# Substitutions in a minibinder against methylglyoxal synthase

The starting design was a 65-residue minibinder that laid two helices against a largely helical surface of a clostridial methylglyoxal synthase.

Target sequence: MNVGLVAHDAKKMLMQNLCIAYQDILRKHTLYATATTGKVIEEVTNLSIHKFQVGHFGGMHQIGALIQNNEIDLLIFLQDPDNKQRTQGFYDVLNLCDKHNIPCATNLPTAEALIMALDRGDLDWREMYK

Starting design: SEKREILRTLEIIRRAILMMLQALYEELRKEDDGDGKKIIKSIIKILRKILKIVAEAIEEIKKEL

Folding the sequences together gives this model.
């Protein structure tokens, strides 16, 4: 399964903790992240992460393209609800997830529930949807 | 089985540690005193070590099921 990992700056340490806690599940899957989020995960785990390169388009646009092409199966996006400057980019990603029926977690409890569901095979229906 | 009950207990502990870490990051953001920040950061460091140990214990028990 293809798992997207994104965290706003204030939540990057929570993403590190989540990945420490669940790295044995996550390593069984293909992981995608923005360059900044992927870097902080690699600082505390030995996970193999496909990080988006900085270029003409930001990492959020690159993850958005994968979502739009229905290539992401689970998105974990730990957003900062106090950061109004990044609110629109976050909602744009959520709308893409809804369009493609992509399970999305925006907080720690939901992320844990969905990672456990991933490990149980509860998301395998996506193979039929594609 | 006793191993499945231990596994569920460890999963609850993992969940609790993640919630404690989240609460401590919120306290760190609010703390203005440099000595207070150092204490909170030290507790966070210890809890991350414990989290890693609990995660490893969970995987060891899963191998035995």
């Amino acid at each position: 399964m293809n798992v997207g990992l994104v965290a706003h700056d204030a939540k990057k340490m929570l993403m590190q903790n989540l990945c420490i806690a669940y790295q044995d599940i996550l390593r069984k899957h293909t992981l995608y992240a923005t360059a900044t989020t992927g870097k902080v995960i690699e600082e505390v785990t030995n996970l193999s992460i496909h990080k988006f390169q900085v270029g003409h388009f930001g990492g959020m646009h690159q993850i958005g393209a994968l979502i739009q092409n229905n290539e992401i199966d689970l998105l974990i996006f730990l957003q900062d609800p106090d950061n109004k400057q990044r609110t629109q980019g976050f909602y744009d990603v959520l709308n893409l997830c809804d369009k493609h029926n992509i399970p999305c977690a925006t907080n720690l409890p939901t992320a844990e529930a969905l990672i456990m569901a991933l490990d149980r095979g509860d998301l395998d229906w996506r193979e039929m949807y594609k | 089985s006793e191993k499945r009950e231990i596994l569920r207990t460890l999963e609850i502990i993992r969940r609790a540690i993640l919630m404690m870490l989240q609460a401590l990051y919120e306290e760190l953001r609010k703390e203005d005193d440099g000595d207070g920040k150092k204490i909170i950061k030290s507790i966070i460091k210890i809890l991350r070590k414990i989290l890693k140990i609990v995660a490893e214990a969970i995987e060891e028990i899963k191998k035995e099921l």

On binder helix 1, Arg14, Leu18, Leu21, Gln22 and Tyr25 followed the target from Tyr22 back to Met13, while Arg15 paired with target Glu112. Helix 2 set Arg48, Leu51, Lys52, Ala55 and Glu59 along the target between Gln16 and Asp24, and Lys62 paired with target Asp119.

All structures and binding effects here were predicted by a model, not measured at the bench. Each variant was made from the parent sequence, the best design so far, and replaced it only if it fared better.

## 1. A55V

Binder Ala55 rested against target Ala21. With valine, the modelled interface improved, and this became the parent sequence. Val55 kept the same partner, while binder Leu18 gained target Leu18 and Leu108, and binder Arg29 paired with target Asp80. The extra bulk may have seated both helices better.

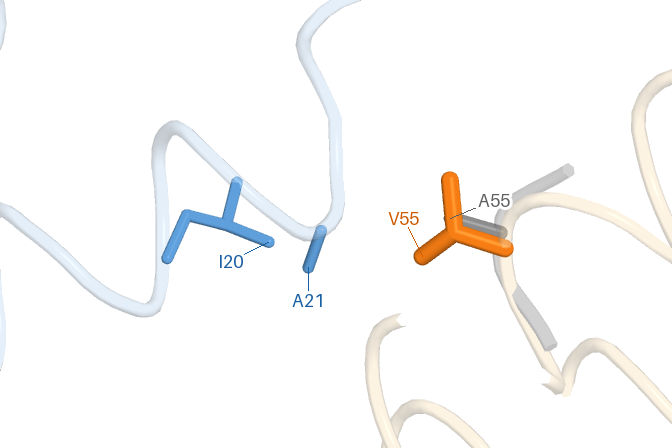
A55V beside target Ile20 and Ala21, with the old side chain gray, the new one orange and target residues blue. The close-ups each come from a single predicted structure, whose polar contacts are dashed; the discussion ignores those that don't recur across predictions.

## 2. R29H

Binder Arg29 formed salt bridges with Asp80 and Asp82 in a target loop. The modelled interface deteriorated with histidine, which found no steady partner. The bridge from binder Glu26 to target Lys11 also disappeared. Shorter and mostly neutral, histidine probably could not engage the acidic loop.

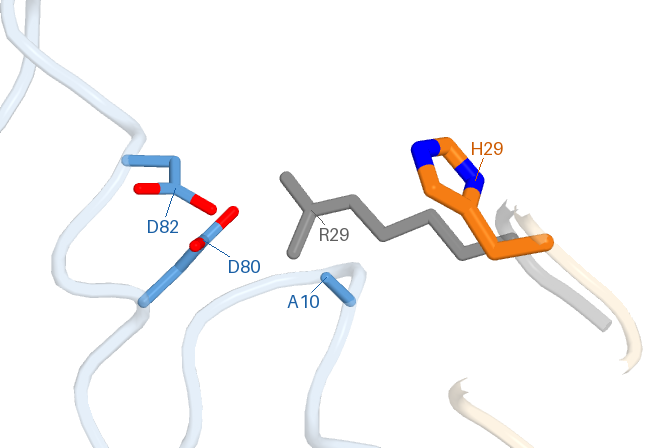
R29H with target Ala10, Asp80 and Asp82.

## 3. L51V

Binder Leu51 covered target Ile20 and Ala21. Shortening it to valine made the modelled interface deteriorate. Val51 reached only Ala21, suggesting that leucine's length was needed to span this nonpolar patch.

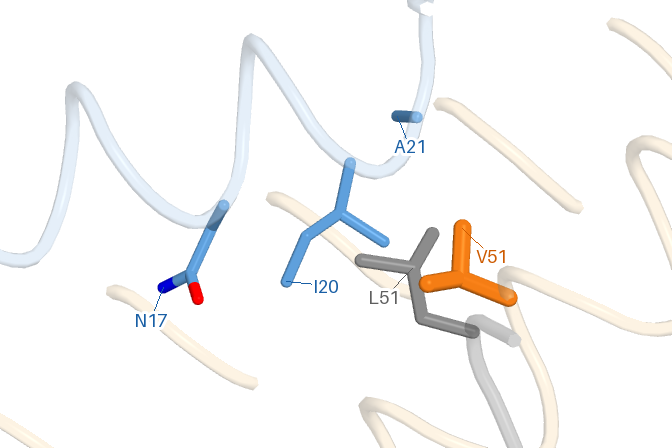
L51V with target Asn17, Ile20 and Ala21.

## 4. L18W

Binder Leu18 sat among target Asn17, Leu18, Ala21, Leu108 and Glu112. The modelled interface deteriorated sharply on substitution. Tryptophan kept those neighbours and added a hydrogen bond to Glu112, but binder Gln22 lost target Leu14 and other contacts rearranged. The large ring may have displaced helix 1.

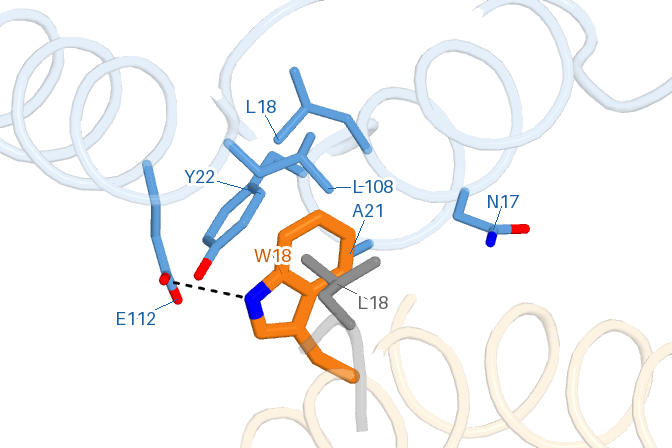
L18W among target Asn17, Leu18, Ala21, Tyr22, Leu108 and Glu112.

## 5. R14M and V55A

Binder Arg14 lay against target Ala21 and Tyr22, hydrogen bonding to the Ala21 backbone; binder Val55 also touched Ala21. Together, the substitutions caused a large deterioration in the modelled interface. Both new side chains kept their neighbours, but the hydrogen bond was gone. That loss and the reduced bulk at position 55 could both have contributed.

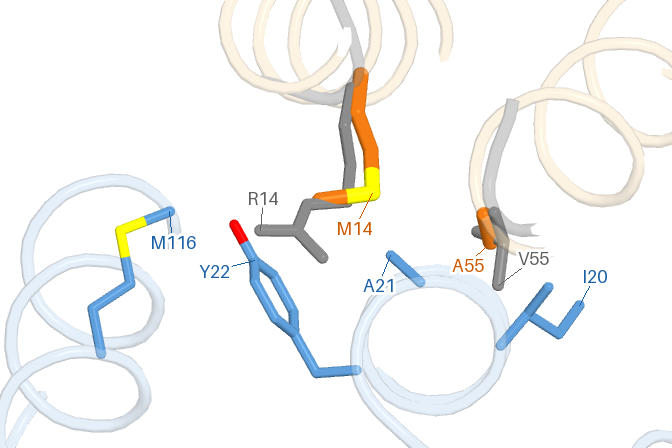
R14M and V55A with target Ile20, Ala21, Tyr22 and Met116.

## 6. K52N

Binder Lys52 leaned on target Ile20. Asparagine left the modelled interface essentially unchanged and was not retained. It only grazed Ile20, so that contact probably mattered little.

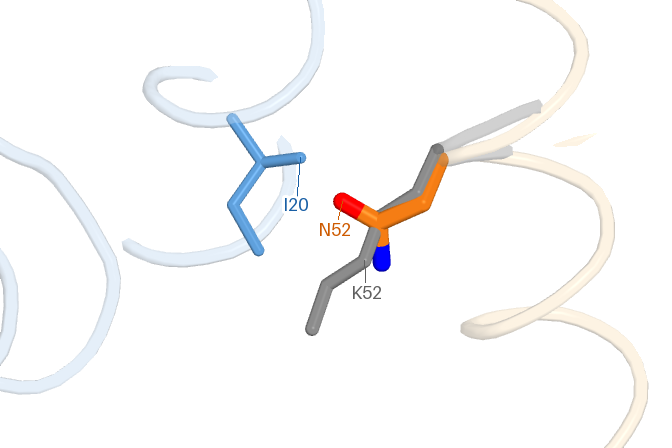
K52N beside target Ile20.

## 7. R14K and R15Y

Binder Arg14 engaged target Ala21 and Tyr22, and binder Arg15 lay against target Glu112. The modelled interface deteriorated severely. Neither new residue could be placed reliably, so contacts could not explain the result or separate the substitutions.

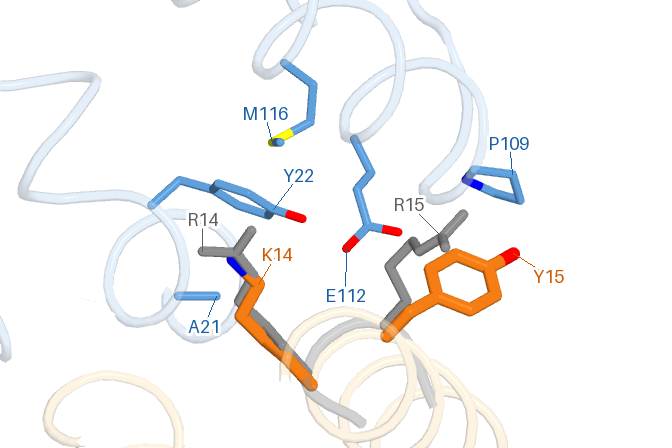
R14K and R15Y with target Ala21, Tyr22, Pro109, Glu112 and Met116.

## 8. E59R

Binder Glu59 touched target Asp24, bringing negative charges together. Reversing the charge improved the modelled interface, and Arg59 entered the parent sequence. It formed a salt bridge with Asp24, an attraction that apparently outweighed its proximity to target Arg27.

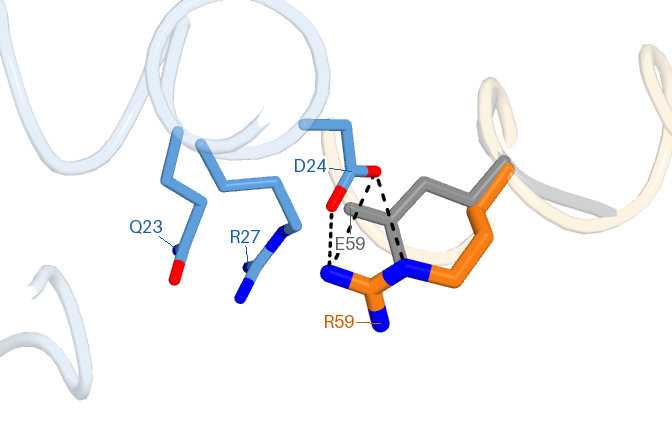
E59R with target Gln23, Asp24 and Arg27.

## 9. Q22E and V55A

Binder Gln22 contacted target Leu14 and Leu108, while binder Val55 met target Ala21. A marked deterioration of the modelled interface followed. Ala55 kept its partner, but Glu22 lost Leu108, and the bridges from binder Glu26 and Arg29 to target Lys11 and Asp80 broke. Helix 1 may have shifted in response to either substitution.

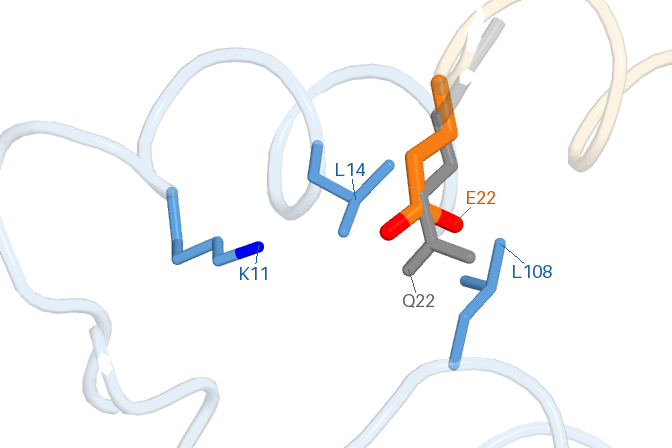
Q22E with target Lys11, Leu14 and Leu108.

## 10. I46E

Binder Ile46 had no lasting contact with the target. The modelled interface held steady, and the parent sequence stayed. Glu46 made no steady contact either, presumably lying too far away to matter.

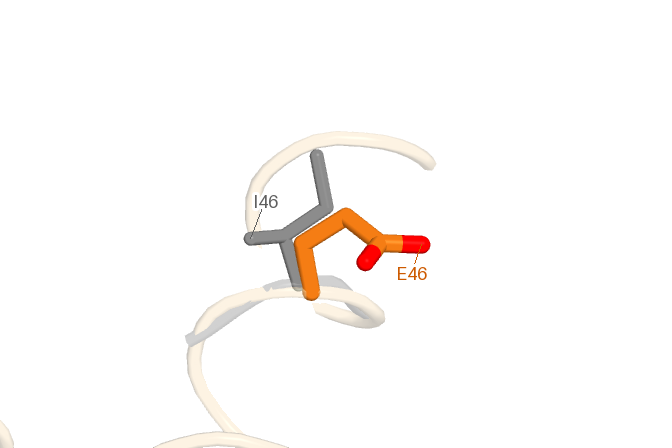
I46E, with no target residue near enough to draw.

## 11. R14M

Binder Arg14 still combined packing against target Ala21 and Tyr22 with its backbone hydrogen bond. Methionine alone made the modelled interface deteriorate. It preserved the packing but could not donate the bond, and binder Leu51 lost target Ala21. Arginine's polar tip therefore seemed useful.

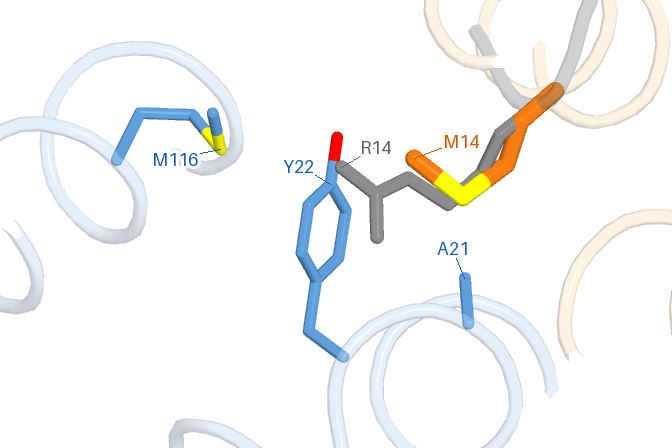
R14M with target Ala21, Tyr22 and Met116.

## 12. R14W

Tryptophan replaced the same binder arginine beside target Ala21 and Tyr22. Here the modelled interface deteriorated greatly. The ring's position was uncertain, leaving poor steric fit only a guess at the cause.

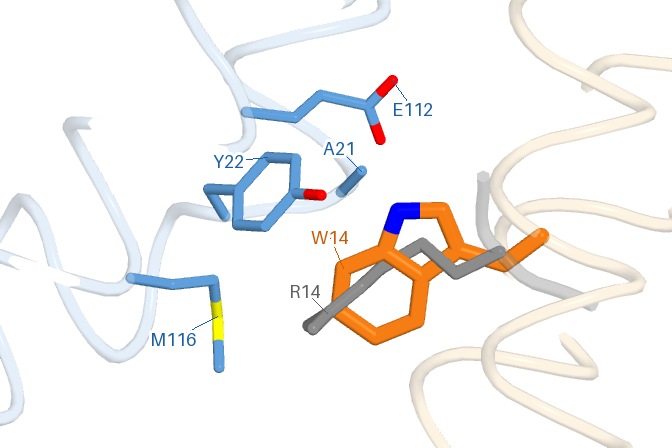
R14W with target Ala21, Tyr22, Glu112 and Met116.

## 13. Y25A

Binder Tyr25 lay on target Met13 and hydrogen bonded to target Asn17. Removing the ring made little difference to the modelled interface, and the substitution was not kept. Ala25 scarcely reached Met13, but binder Ile44 now touched that methionine, perhaps compensating.

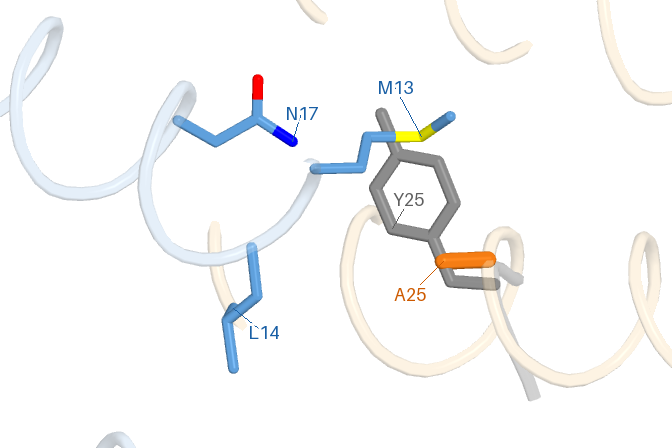
Y25A with target Met13, Leu14 and Asn17.

## 14. R29Q and V55A

Binder Arg29 paired with target Asp80, and binder Val55 rested on target Ala21. With both replaced, the modelled interface deteriorated steeply. Ala55 still met Ala21, but Gln29 merely brushed target Ala10. Binder Leu18 and Gln22 lost some packing, and binder Glu26 lost its bridge to target Lys11. Lost charge and bulk probably both counted.

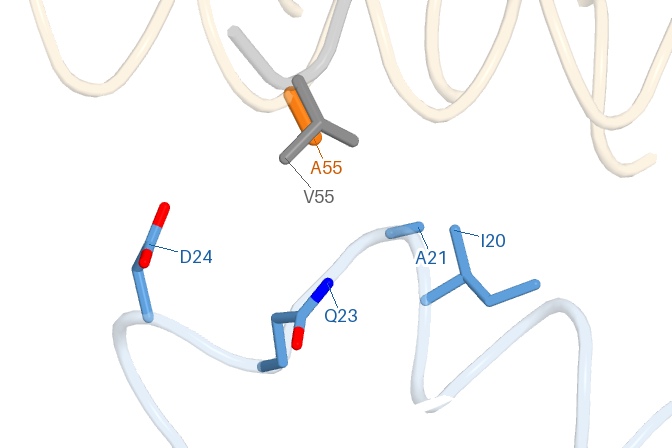
V55A with target Ile20, Ala21, Gln23 and Asp24.

## 15. Y25N and R59S

Binder Tyr25 contacted target Met13 and Asn17, while binder Arg59 bridged to target Asp24. The modelled interface deteriorated in this variant. Asn25 kept only Met13, Ser59 hardly reached Asp24, and binder Arg29 lost target Asp80. Since position 25 had tolerated alanine, losing Arg59 seemed the likelier cause, though it was not isolated.

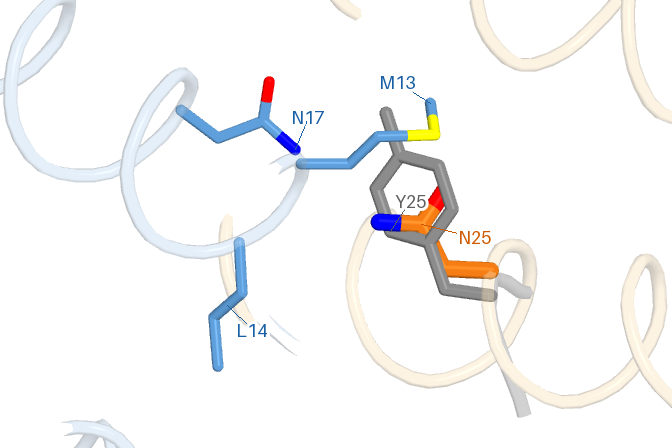
Y25N with target Met13, Leu14 and Asn17.

## 16. R29Q and R59S

Binder Arg29 and Arg59 paired with target Asp80 and Asp24, respectively. Without them, the modelled interface deteriorated substantially. Gln29 hydrogen bonded to the backbone of target Ala10 and Ser59 skimmed Asp24, apparently poor replacements for the salt bridges.

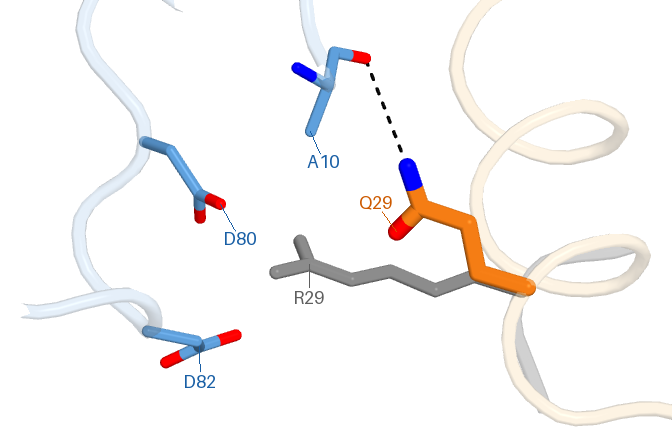
R29Q with target Ala10, Asp80 and Asp82.

## 17. Y25N and I39E

Binder Tyr25 touched target Met13 and Asn17, whereas binder Ile39 had no steady target partner. The modelled interface fared about the same, so the parent sequence stood. Asn25 retained Met13, and Glu39 stayed clear of the target. The bridge from binder Arg29 to target Asp80 vanished without evident cost, which the contacts did not explain.

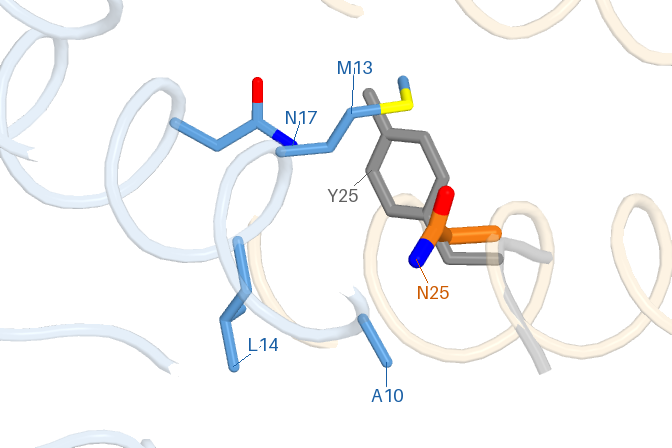
Y25N with target Ala10, Met13, Leu14 and Asn17.

## 18. Q22E and R48V

Binder Gln22 lay against target Leu14 and Leu108, and binder Arg48 hydrogen bonded to target Gln16 and Asn17. The pair improved the modelled interface, and both substitutions were kept. Glu22 held both leucines and added a salt bridge to target Lys11. Val48 made only glancing contact with target Asn17 and Ile20, while binder Tyr25 gained packing against target Leu14 and Asn17.

The new bridge may have helped, as may the smaller residue at position 48. Neither was tested alone, and Glu22 had formed no such bridge alongside V55A, so its value probably depended on context.

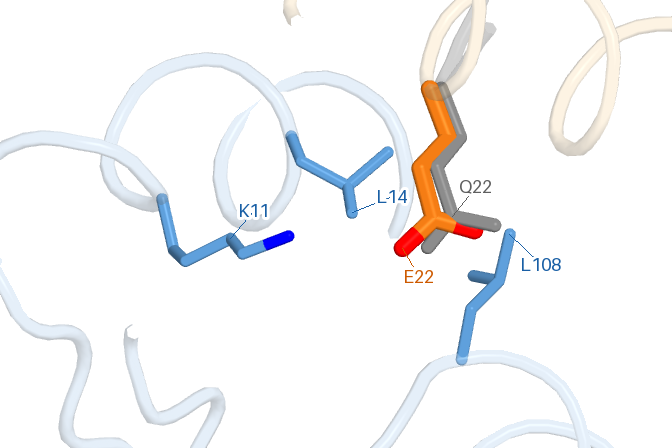
Q22E beside target Lys11, Leu14 and Leu108.

## The final design and what the target favored

The best design carried Q22E, R48V, A55V and E59R. Its modelled interface was confidently predicted and greatly improved over the start.

Final design: SEKREILRTLEIIRRAILMMLEALYEELRKEDDGDGKKIIKSIIKILVKILKIVVEAIREIKKEL

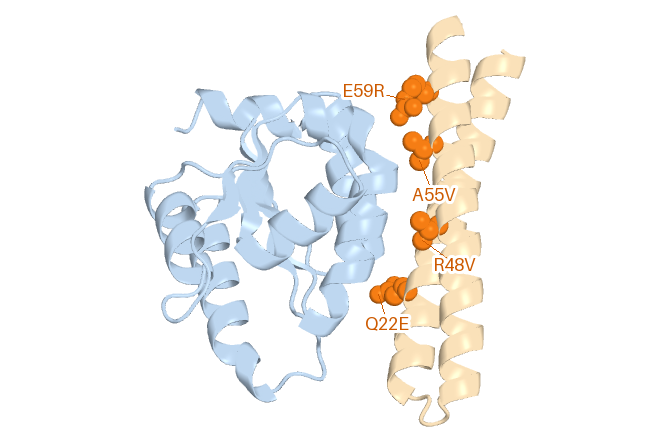
The final complex, with the target pale blue, the binder pale orange and side chains that differ from the start as orange spheres.

The predictions favored a well-fitted aliphatic core around target Ala21: binder Leu18 rather than tryptophan, Leu51 rather than valine, and Val55 rather than alanine. Beside it, they preferred arginine at binder position 14, which could both pack and donate a hydrogen bond.

Around that core, they favored complementary charges, with binder Arg29 facing target Asp80 and binder Arg59 facing target Asp24. Binder Glu22 and Glu26 paired with target Lys11, although Glu22 was favored only together with Val48. Binder positions 25, 39, 46 and 52 tolerated the substitutions tried.

By these predictions, a binder should avoid a bulky ring at position 14 or 18, shorter side chains at 51 and 55, an acid facing target Asp24, and the loss of arginine at 14, 29 or 59.